# Changing an antibody against a bacterial Aha1 family protein

The starting design was an antibody Fv that sat across a loop and a helical face of its target, a bacterial protein of the Activator of Hsp90 ATPase 1 (Aha1) family. Every structure and outcome here came from computation, with nothing measured in the lab.

Target, possibly one domain of the protein: MKKSVITATLKTDIKKVWEVVTNNNEYEWRSDLSKIDVSADGNSFMEYTKDNFTTEFNITLKKPYERYEFDMTNKNMKGHWIGVFTPVNNGTKIEFTEEVSVNNPLMNLFAGLYIKKQQLVYIADLRKKLDEI

Starting design: VH: EVQLVESGGGLVQPGGSLRLSCAASGFTVSSYTMHWVRQAPGKGLEWVGALYRNGSADYNSNLKSRFTISRDTSKNTVYLQMNSLRAEDTAVYYCAREIPKLGLHILPYWGQGTLVTVSS VL: DIQMTQSPSSLSASVGDRVTITCRASESIDVFLSWYQQKPGKAPKLLIYNAKSLYSGVPSRFSGSGSGTDFTLTISSLQPEDFATYYCKQDLSRRHTFGQGTKVEIK

Numbering runs sequentially along each chain. Antibody residues carry VH or VL, and residues without a prefix belong to the target.

CDR-H2 gripped the target's loop at K50 and D51, helped by CDR-H1 and CDR-L3. CDR-H3 reached M107, Y114 and K117 on the helical face, while the VL loops covered K116, K117, L120 and V121. Each mutant was compared with the parent sequence, meaning the best design up to that point.

## VH N54D

VH N54, in CDR-H2, lay against K50 and shared a backbone hydrogen bond with it. The change to aspartate came out behind in the prediction.

Both local contacts survived, but the new charge formed no salt bridge with the lysine. Elsewhere, VH L102 lost M107 and VL R94 lost its salt bridge to D51, which may account for the setback.

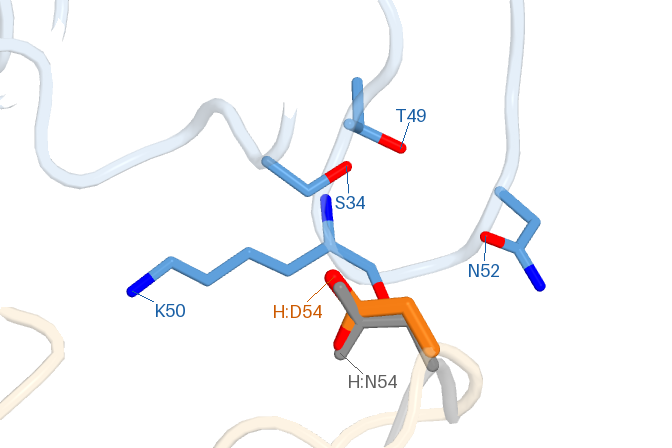
VH N54D near target S34, K50 and N52, with the old side chain gray, the new one orange and target residues blue. Only one of the repeated predictions is pictured each time, with dashes for its possible hydrogen bonds; the text goes by what most predictions agree on, which may be fewer bonds.

## VH Y52F and L104V, VL D30E and D91S

VH Y52 rested on K50, and VH L104 grazed K117. VL D30 touched L120 and formed a salt bridge with K116, while VL D91 hydrogen-bonded to K117 through backbone.

This mutant fell far behind in the prediction, with no reliable placement on the target. The changes looked mild, but their effects could not be separated.

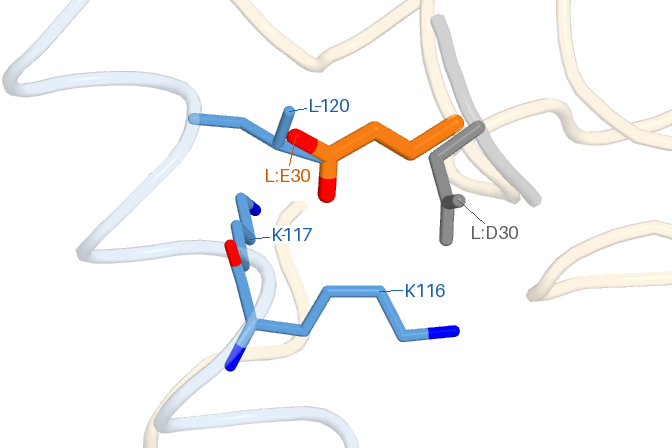
VL D30E, overlaid on the parent's pose, with target K116, K117 and L120.

## VH S56R and L102E, VL F32Y and L92Y

VH S56 brushed K50, and VH L102 in CDR-H3 nestled against M107 and Y114. VL F32 and VL L92 flanked L120, also touching K117 and V121 respectively.

The prediction put the combination far behind and left its position uncertain. Placing glutamate in a greasy patch may have been costly, though any of the changes could have contributed.

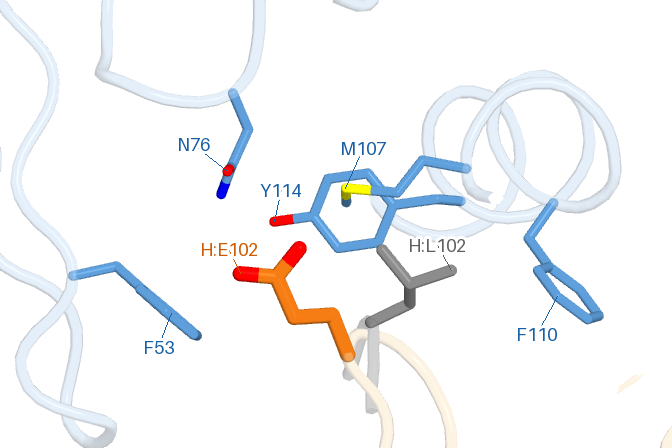
VH L102E, overlaid on the parent's pose, with target F53, M107, F110 and Y114.

## VH L102I

Here the leucine touching M107 and Y114 became its isomer, isoleucine. That alone left the mutant far behind in the prediction.

No trustworthy complex emerged. Isoleucine branches right beside the backbone, which might have disturbed the shape of CDR-H3. Being hydrophobic was apparently not enough at this position.

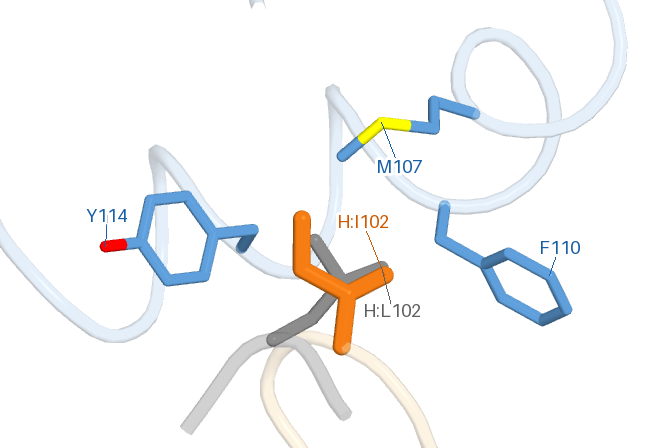
VH L102I, overlaid on the parent's pose, with target M107, F110 and Y114.

## VH T33K and N54D, VL F32Q and L92V

VH T33 in CDR-H1 hydrogen-bonded to D51, and VH N54 held K50. VL F32 and VL L92 covered the helix around L120.

Together the changes came out far behind, and the prediction settled on no dependable arrangement. Less hydrophobic cover for L120 was one possible cause among several.

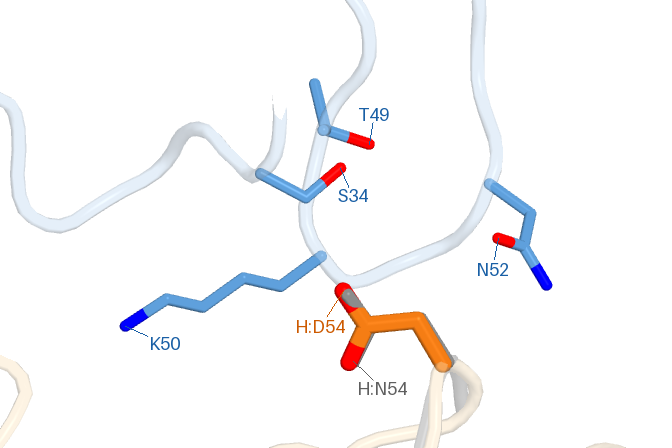
VH N54D, overlaid on the parent's pose, with target S34, K50 and N52.

## VH K101F

VH K101 in CDR-H3 had no consistent contact with the target. With phenylalanine there, the mutant came out ahead in the prediction and became the parent sequence.

The ring found no steady partner either, and VL L92 lost V121, so the contacts did not explain the gain. Removing a positive charge near a lysine-rich surface may have helped.

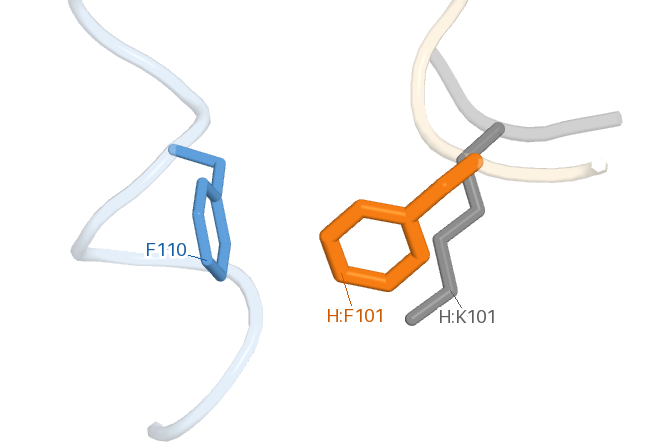
VH K101F with target F110.

## VH L102W, VL F32M

In the new parent sequence, VH L102 leaned on F110, while VL F32 still met K117 and L120. Tryptophan and methionine in their places landed far behind in the prediction.

The complex could not be modelled with confidence. Tryptophan may have been too bulky, or the flat VL ring may have been missed.

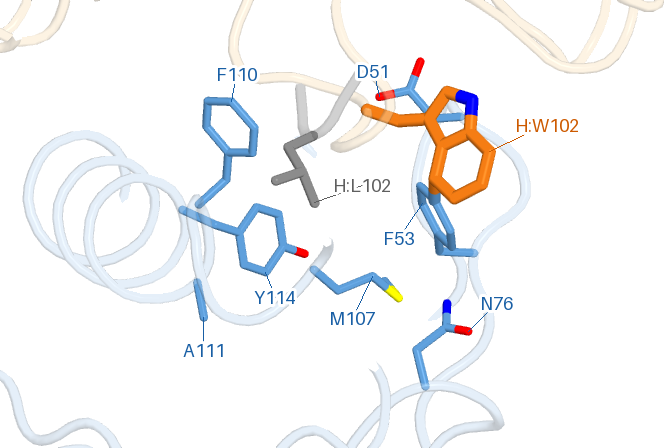
VH L102W with target F53, M107, F110 and Y114.

## VH R53Y, N54K and F101L, VL F32S

VH R53 touched D51 and hydrogen-bonded to N52 through backbone, and VH N54 held K50. VH F101 lacked a steady partner, while VL F32 lay over K117 and L120.

Far behind was where the prediction placed this mutant, with no convincing fit to inspect. A lysine beside K50 could have been repelled, but no change was isolated.

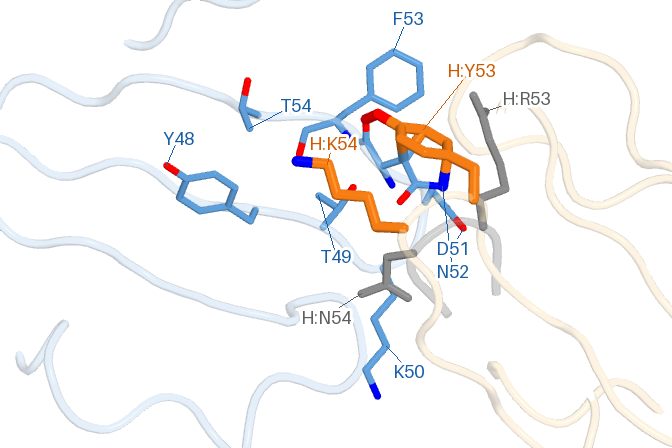
VH R53Y and N54K with target K50, D51, N52 and F53.

## VH L102F

The leucine resting on F110 was changed to phenylalanine. The mutant came out about level in the prediction, so the parent sequence stayed.

The ring met F53 and Y114 instead, seemingly trading one hydrophobic contact for another of similar value. Like leucine, and unlike isoleucine, phenylalanine is unbranched next to the backbone.

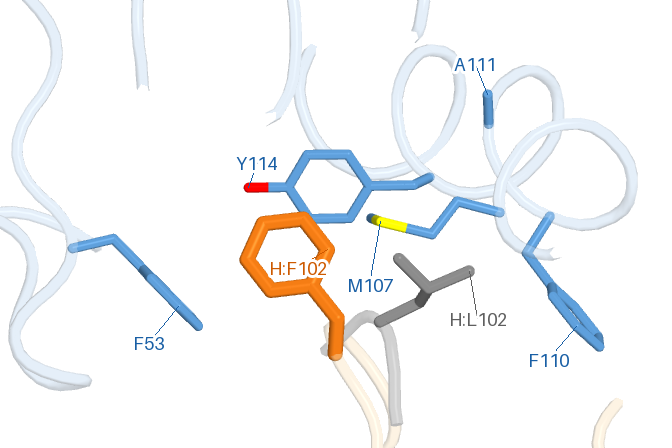
VH L102F with target F53, F110 and Y114.

## VL R94S

VL R94 in CDR-L3 formed a salt bridge with D51. Changing it to serine sent the design far behind in the prediction.

Serine only skimmed S31. It probably lacked both the reach and the charge to engage the region around acidic D32 and D51.

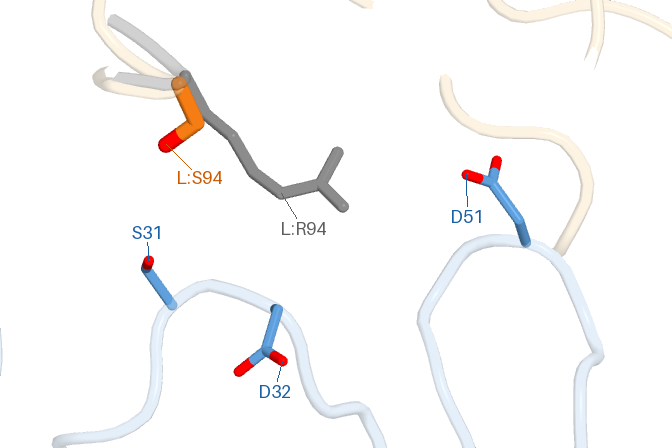
VL R94S with target S31, D32 and D51.

## VH Y52S and N54A

VH Y52 and VH N54 both pressed against K50, the latter adding its backbone hydrogen bond. The pair of smaller residues came out behind in the prediction.

Both still touched K50. Alanine kept the backbone bond, and serine added a hydrogen bond to the K50 backbone. VH S56 and VL R94 also reached K50, and VL L92 regained V121. These added contacts did not explain the result, though losing the broad tyrosine surface may have mattered.

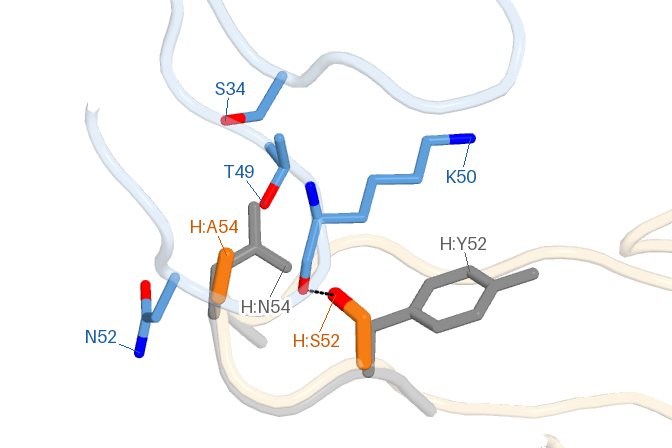
VH Y52S and N54A with target S34, T49, K50 and N52.

## VL D30Y and S93L

VL D30 in CDR-L1 touched K116 and L120 and was salt-bridged to the lysine. VL S93 in CDR-L3 had no regular partner. This mutant came out far ahead in the prediction and took over as the parent sequence.

Tyrosine gave up the salt bridge but stayed against K116 and L120, while leucine lightly touched A124. An exposed salt bridge competes with water, so covering L120 and the lysine's hydrocarbon stem may have been worth more. Neither change was tried alone.

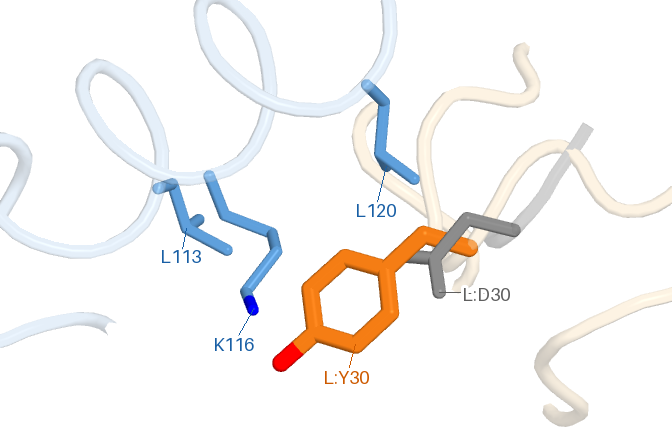
VL D30Y with target L113, K116 and L120.

## VH R53K, N54D, L102P and H105D

In this parent sequence, VH R53 touched D51 and VH N54 held K50. In CDR-H3, VH L102 sat against F53 and Y114, and VH H105 hydrogen-bonded to K117. The prediction put the mutant ahead, and all four changes were carried forward.

VH K53 kept D51 and added a backbone hydrogen bond with K50, while VH D54 gained a hydrogen bond to S34. VH P102 preserved the aromatic contacts, perhaps while stiffening the loop, and VH D105 formed a salt bridge with K117. The credit belonged to the group. Since VH N54D had fallen behind alone, it either depended on its surroundings or was offset by the other changes.

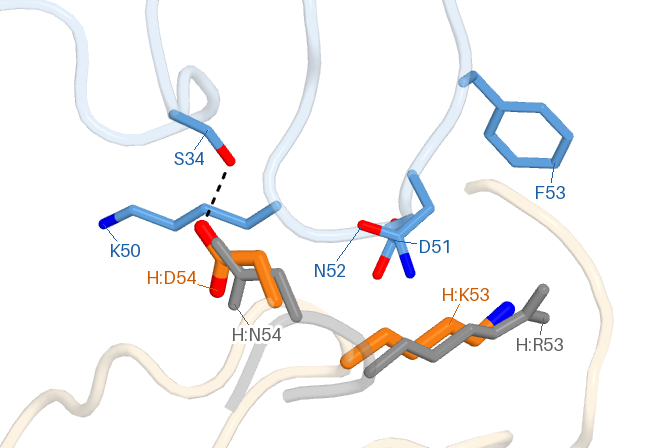
VH R53K and N54D with target S34, K50, D51 and N52.

## VH D54E

VH D54 hydrogen-bonded to S34 and held K50. Lengthening it to glutamate left the two designs roughly even in the prediction, and aspartate was kept.

Glutamate retained the K50 contacts and touched S34 without the hydrogen bond, suggesting that this bond contributed little.

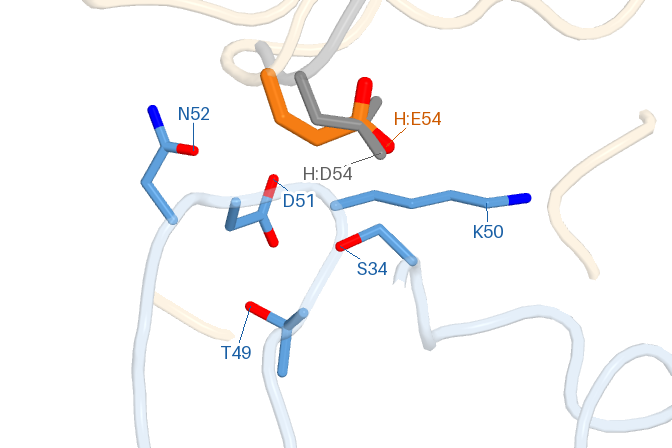
VH D54E with target S34, K50 and D51.

## VH K53R, VL F32S

VH K53 touched D51 and shared a backbone hydrogen bond with K50, while VL F32 lay against K117. This mutant came out behind in the prediction.

Arginine reproduced the lysine's contacts, but serine hardly reached K117. VH D105 lost its salt bridge to K117, and VL D91 lost its hydrogen bond there. VL Y30 picked up L113 and K117, and VL N50 hydrogen-bonded to K117, apparently without making up the loss. The phenylalanine may have held K117 in place, although its removal was not tested alone.

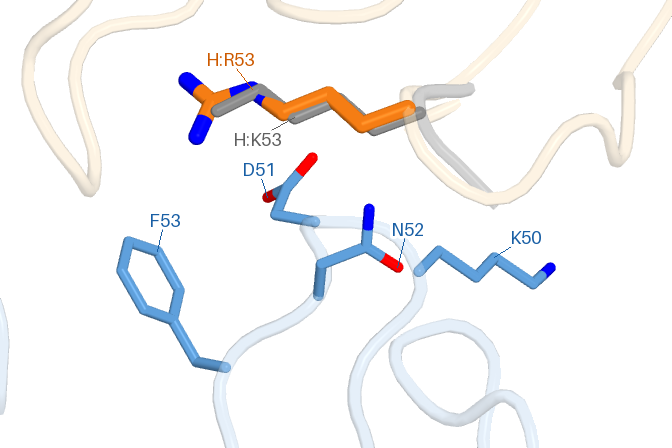
VH K53R with target K50, D51, N52 and F53.

## The final design

The best design carried VH R53K, N54D, K101F, L102P and H105D with VL D30Y and S93L. It finished far ahead of the start in the prediction, with a confidently modelled interface.

Final design: VH: EVQLVESGGGLVQPGGSLRLSCAASGFTVSSYTMHWVRQAPGKGLEWVGALYKDGSADYNSNLKSRFTISRDTSKNTVYLQMNSLRAEDTAVYYCAREIPFPGLDILPYWGQGTLVTVSS VL: DIQMTQSPSSLSASVGDRVTITCRASESIYVFLSWYQQKPGKAPKLLIYNAKSLYSGVPSRFSGSGSGTDFTLTISSLQPEDFATYYCKQDLLRRHTFGQGTKVEIK

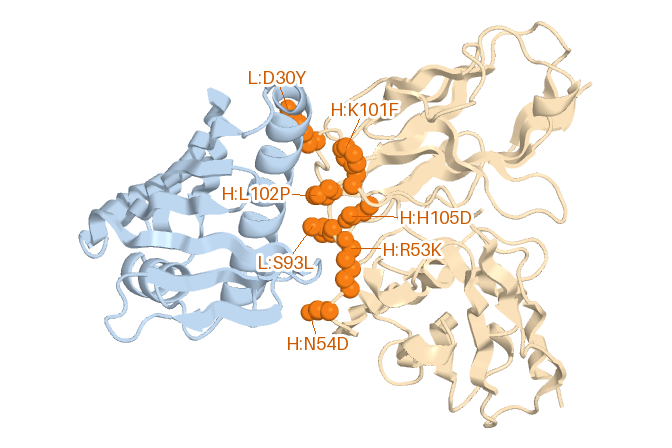
The final complex, with the target pale blue, the antibody pale orange and changed side chains as orange spheres.

## What this target wants from a binder

At the K50 loop, the predictions favored a backbone grip from VH K53 and D54, supported by the ring of VH Y52 and a salt bridge from VH D58. They also favored the long, positive VL R94, which in the final model bonded to the S31 backbone rather than D51.

Around K117, they favored acidic VH D105, backbone hydrogen bonds involving VH G103 and VL D91, and the ring of VL F32. Nearby, the preferred surface was aromatic or hydrophobic: VL Y30 and L92 over L120, VH F101 against M107, and VH P102 against F53 and Y114. Leucine and phenylalanine also served at VH 102.

The clearest changes to avoid were isoleucine at VH 102 and serine at VL 94. Shrinking VH Y52 and N54 together also fared poorly, as did every mutant that replaced VL F32, though always alongside other changes.